Target, a single-strand DNA-binding protein from Bacillaceae: MQSFTAVGRLTKEPNLVYSGDKARCEMVLAVEDRERNRTDFFPAVAWHQQAVNCANYLVKGQEVAIIGKWRSSNYTKNGQPMTRLEVEIESIKFLQAPKAR

Starting design, a 71-residue minibinder: MTAEEYIERLLEAAEDEDYEAIERILREGFDEFGTAETANLIVDNKDALDSLQDELGVDFGKVRASWEAEQ

Backbone model:
Amino acid sequence: MQSFTAVGRLTKEPNLVYSGDKARCEMVLAVEDRERNRTDFFPAVAWHQQAVNCANYLVKGQEVAIIGKWRSSNYTKNGQPMTRLEVEIESIKFLQAPKAR
Amino acid sequence: MTAEEYIERLLEAAEDEDYEAIERILREGFDEFGTAETANLIVDNKDALDSLQDELGVDFGKVRASWEAEQ
Repeated sequence: MQSFTAVGRLTKEPNLVYSGDKARCEMVLAVEDRERNRTDFFPAVAWHQQAVNCANYLVKGQEVAIIGKWRSSNYTKNGQPMTRLEVEIESIKFLQAPKAR
Repeated sequence: MTAEEYIERLLEAAEDEDYEAIERILREGFDEFGTAETANLIVDNKDALDSLQDELGVDFGKVRASWEAEQ
């Protein structure tokens, strides 16, 4: 059992892509860790209708509250096994919008 | 106006494909609730908007960009 819960901001515009019939929206969340005085960056993904909603309603700088779970992916680069982690979004709430000025 | 009234107005305009009304209603939501809360309202009511969700999302983005330029 594992989960991811955070409030963060999009670092760039969300990226909607399709793999066959499956919609996938990719984003990167900036999450502040005030205890360590640092910002962590989490790749996150939404699927299907939620992916389309994210692409349509999120913009760079948008604050969001996210509940999700970790997903790992294995691949090979130059003959070396590699692992990538990303958050799969289960629930998202749009919070403070970025200021236009 | 209530969230339910807002969504009913938006759904009617979307069903009628009345793009001028859609723009007005979206701008009203941005002015009254803010862009983020307007988006939450639309997304939270997606069952009622199911067949219209993609088109409404495209309209939302266009109207938001125009509205933000005016702020």

The site on the target comprised helical residues Q49, V52, N53, A55, N56 and Y57, strand residues Q62, K93, F94 and L95, and loop residues L58, V59 and A97. All structures and binding effects below were computed, and none was tested experimentally. Each round made swaps in the reference, the best binder so far. Residues belong to the binder unless marked as the target's.

## Round 1

K46P+D47Q+G61L made predicted binding stronger, and this variant became the reference. The starting design had no reliable placement on the target. Now L61, in helix 5, lay against target N56, Y57 and V59, while P46 and Q47 made no lasting contact. Leucine plausibly supplied a nonpolar surface that glycine lacked, but its contribution was not isolated.

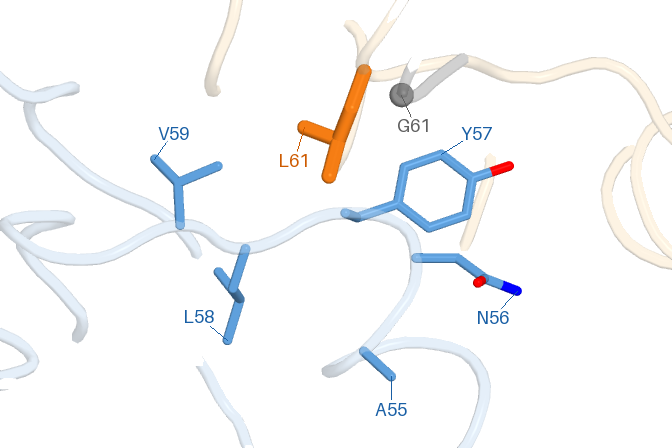
G61L beside target N56, Y57 and V59, with the old residue in gray, the new in orange and the target's in blue. Each close-up shows one of several predicted models, with close polar atoms joined by dashes; the text follows the consensus of the predictions, so the two can differ.

## Round 2

With A69G, computed binding went down sharply, and the swap was dropped. A69 in helix 5 had no consistent target contact, yet the variant could not be placed reliably. The contacts did not explain this; glycine may have destabilized the helix.

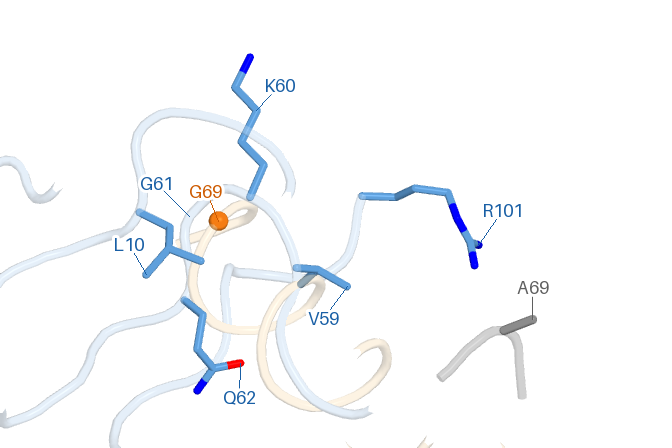
A69G overlaid on the earlier design's pose, with target V59, K60 and Q62.

## Round 3

L61K was predicted to be advantageous and was carried forward. Like leucine, lysine rested against target N56, Y57 and V59. It also contacted target L58, hydrogen-bonded to the backbone of target A55 and L58, and formed a salt bridge with target E13. Its long hydrocarbon stem apparently stood in for leucine while its charged tip reached polar partners.

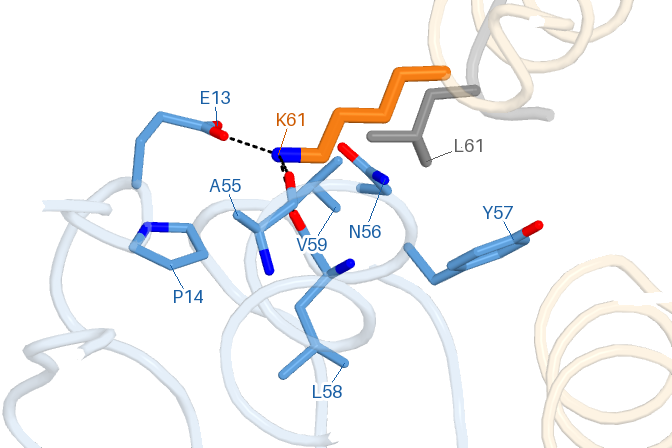
L61K with target E13 and A55 through V59.

## Round 4

The modelled interaction got much stronger with Q53L+D54Q+K61L, which became the reference. In helix 4, D54 had only grazed target Q49, whereas Q54 hydrogen-bonded to it and leaned on target V52. L53 just brushed target Y57, giving up glutamine's contact with target V52 and hydrogen bond to target N56. L61 lost lysine's polar bonds but still met target N56, Y57 and V59.

Nearby, D50 gained contact with target Q49 and a hydrogen bond to target N53, while L49 left target Q49, N53 and Y57. Helix 4 may have settled more favorably, though no single swap could be credited.

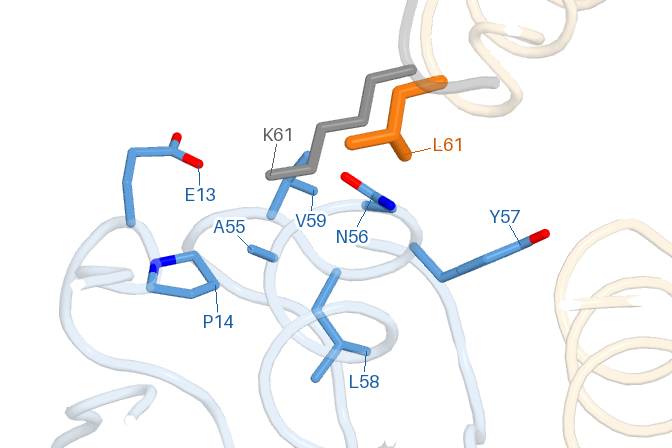
K61L with target E13, N56, Y57 and V59.

## Round 5

A39G raised computed binding and was kept. In helix 3, alanine had sat against target Y57 and F94, which glycine scarcely reached. Reduced contact did not itself explain the gain; perhaps removing the methyl group eased the helix's fit beside the two rings.

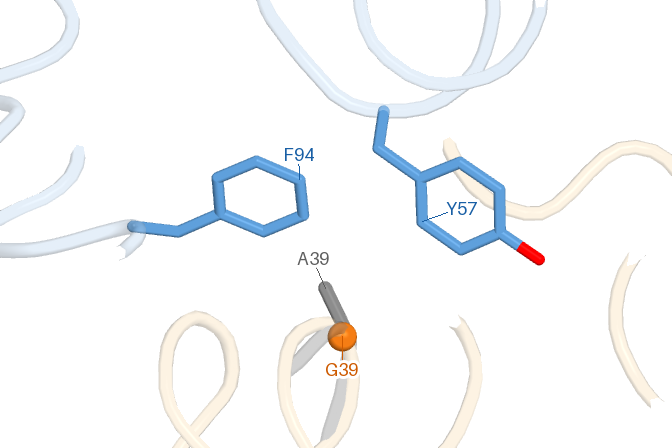
A39G beside target Y57 and F94.

## Round 6

V43F+L61G was predicted to be severely damaging, so the reference stood. V43 in helix 3 had nestled against target N53, Y57 and F94, and L61 against target N56, Y57 and V59. The variant had no dependable binding arrangement. Crowding by phenylalanine, loss of the leucine, or both could have been responsible.

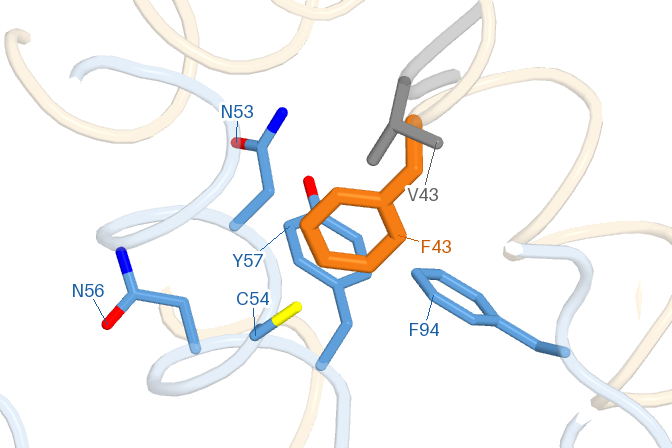
V43F superimposed on the earlier pose, among target N53, Y57 and F94.

## Round 7

Predicted binding was weaker with S51A+L61G+V63I, and the swaps were discarded. A51 could not make serine's hydrogen bond to target Q49, and G61 retained only a faint touch on target N56. Position 63 still had no regular partner, and R64 moved its hydrogen bond from target Q62 to the backbone of target Y57. The two shortened side chains were the likeliest causes.

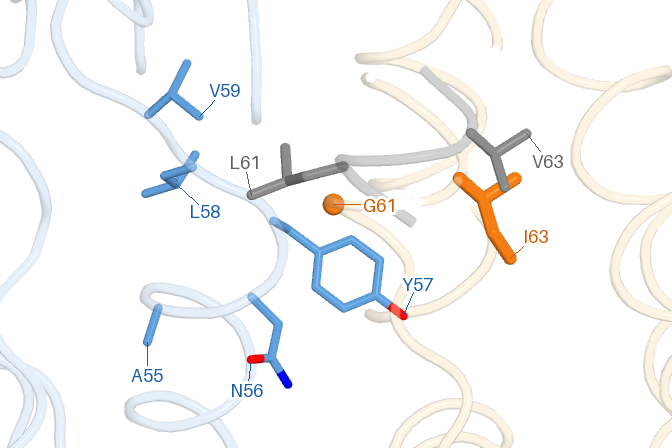
L61G+V63I with target N56, Y57 and V59.

## Round 8

D50N+L61Y sent computed binding far down and was not kept. D50 had hydrogen-bonded to target N53 and L61 had covered the patch around target Y57, but the variant's position was uncertain. The lost charge and the bulkier ring could not be judged separately.

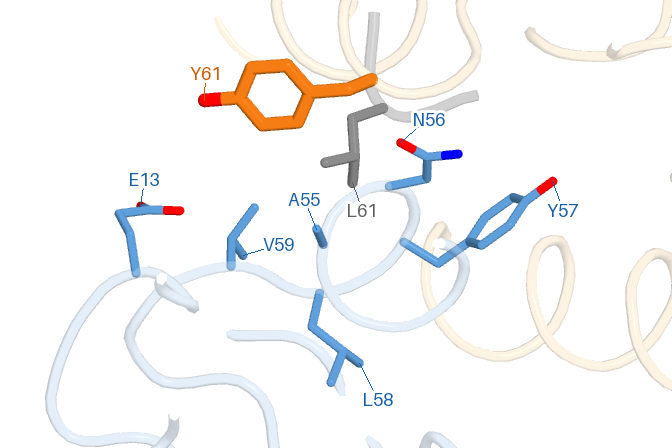
L61Y with target E13, N56, Y57 and V59.

## Round 9

After V43Q+F60M+E68V, the modelled interaction got much weaker, leaving the reference unchanged. Q43 kept target F94 and hydrogen-bonded to the backbone of target I92, but lost valine's contacts with target N53 and Y57. M60 met target N56 as well as phenylalanine's partner, target Y57. V68 lost a marginal contact with target A97.

Elsewhere, A36 parted from target L95, and L61 from target Y57 and V59. The new hydrogen bond seemingly could not offset this widespread loss of packing.

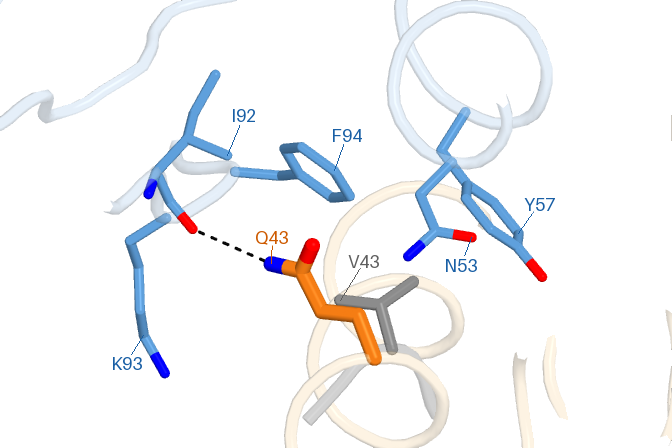
V43Q among target N53, Y57, I92 and F94.

## Round 10

A36V+N40Q+Q54F left predicted binding far weaker and was set aside. No trustworthy complex emerged. In the reference, A36 fitted against target F94 and L95, N40 lay along target K93 and F94 while hydrogen-bonding to the latter's backbone, and Q54 bonded to target Q49. Every swap added bulk, and phenylalanine could not supply glutamine's hydrogen bond, so any of them might have contributed.

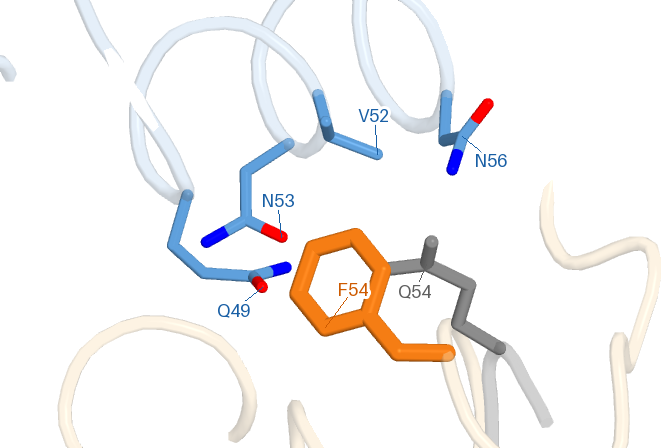
Q54F laid over the earlier pose, with target Q49, V52, N53 and N56.

## Round 11

Computed binding fell steeply with L61S, which was rejected. Leucine's contacts with target N56, Y57 and V59 shrank to a light touch on target N56, and R64 again traded target Q62 for the backbone of target Y57. Since lysine had done well here, serine's short reach was a likelier problem than polarity alone.

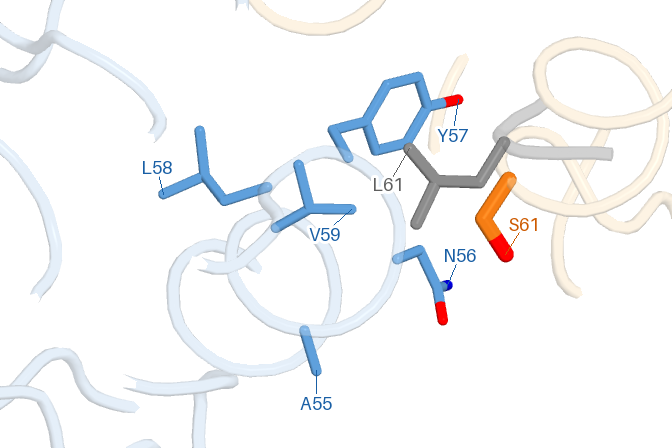
L61S beside target N56, Y57 and V59.

## Round 12

A36D+V43F was predicted to be highly damaging and went no further. The reference's A36 and V43 both touched target F94, whereas the variant found no clear seat. A charge beside nonpolar target F94 and L95 could have been costly, as could a large ring in valine's space.

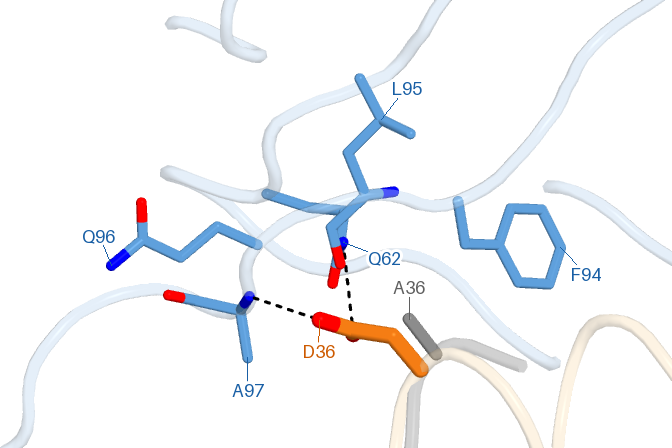
A36D with target Q62, F94 and L95.

## Round 13

With A48G+S51I, predicted binding was stronger, and the reference was updated. Loop position 48 had no persistent target contact before or after. I51 replaced serine's hydrogen bond to target Q49 with packing against that residue, which D50 no longer contacted. Isoleucine may have covered the glutamine's hydrocarbon portion well, although a more flexible loop could also have helped.

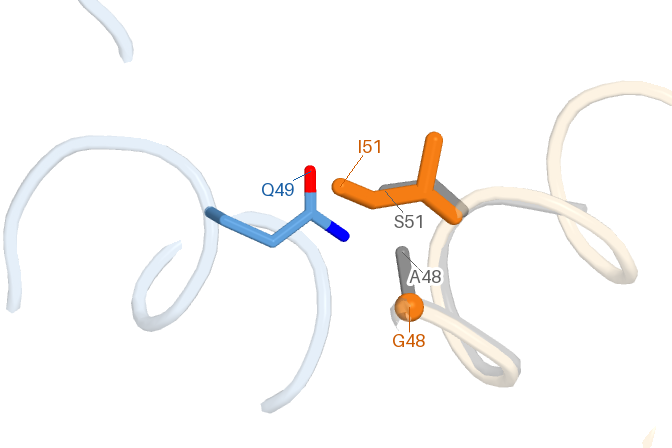
A48G+S51I with target Q49.

## Round 14

The modelled interaction became far weaker with A36D+N40Y, so neither swap was retained. The variant could not be positioned with confidence. Aspartate again put charge where alanine had met target F94 and L95, and tyrosine was probably too large to reproduce asparagine's bond to the target F94 backbone.

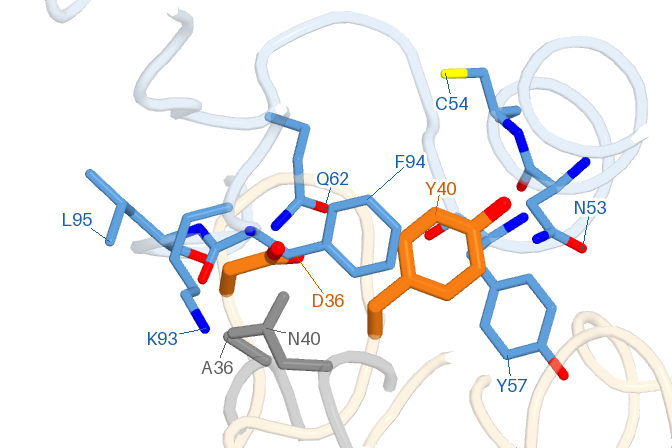
A36D+N40Y overlaid on the earlier pose, with target Y57, K93, F94 and L95.

## Round 15

Q54D lowered computed binding, and glutamine stayed. Aspartate hydrogen-bonded to target N56 instead of target Q49. This single swap suggested that the longer, neutral amide suited the position better, and that D54Q had contributed in round 4.

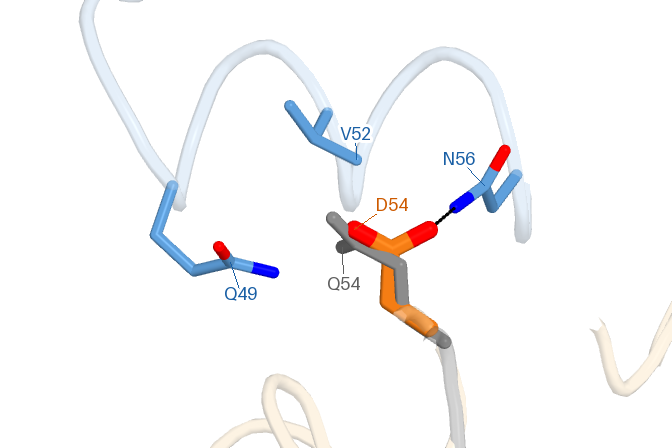
Q54D with target Q49, V52 and N56.

## Round 16

N40Y+L61Y+E68M made predicted binding much weaker, and the reference held. The variant lacked a credible placement, so its contacts could not be read. N40 had bonded to the target F94 backbone and L61 had rested by target Y57, while E68 only skimmed target A97. That made the tyrosines the more plausible causes.

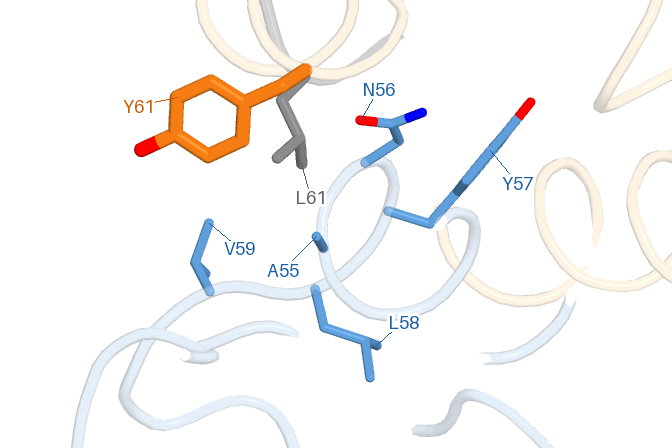
L61Y superimposed on the earlier pose, with target N56, Y57 and V59.

## Final design

The best design was the reference from round 13: MTAEEYIERLLEAAEDEDYEAIERILREGFDEFGTAETGNLIVDNPQGLDILLQELGVDFLKVRASWEAEQ

It carried A39G+K46P+D47Q+A48G+S51I+Q53L+D54Q+G61L. Its predicted binding was far stronger than the starting design's, and its interface was modelled with confidence.

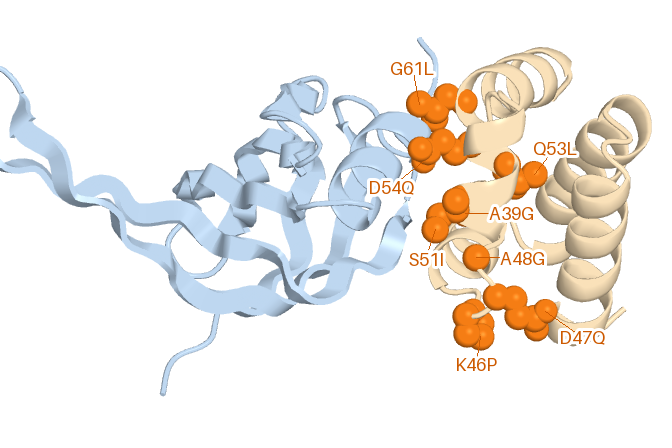
The whole final complex, with the target in pale blue, the binder in pale orange and side chains changed from the start as orange spheres.

## What the predictions favored

The predictions favored nonpolar side chains around target Y57 and F94. I42, V43, F60 and L61 met the tyrosine, and A36 and V43 met the phenylalanine, with glycine preferred over alanine at nearby position 39. Position 61 called for a side chain with aliphatic reach: leucine served in the final design, although lysine did better in their only direct comparison.

Polar contacts completed the interface. N40 bonded to the target F94 backbone, D44 formed a salt bridge with target K93, and D50, Q54 and R64 hydrogen-bonded to target N53, Q49 and Q62, respectively. I51, introduced alongside G48, added packing against target Q49.

Single swaps argued against serine at 61, aspartate at 54 and glycine at 69. Combined swaps argued, less conclusively, against bulk or charge at 36, larger residues at 40, phenylalanine or glutamine at 43, and glycine or tyrosine at 61.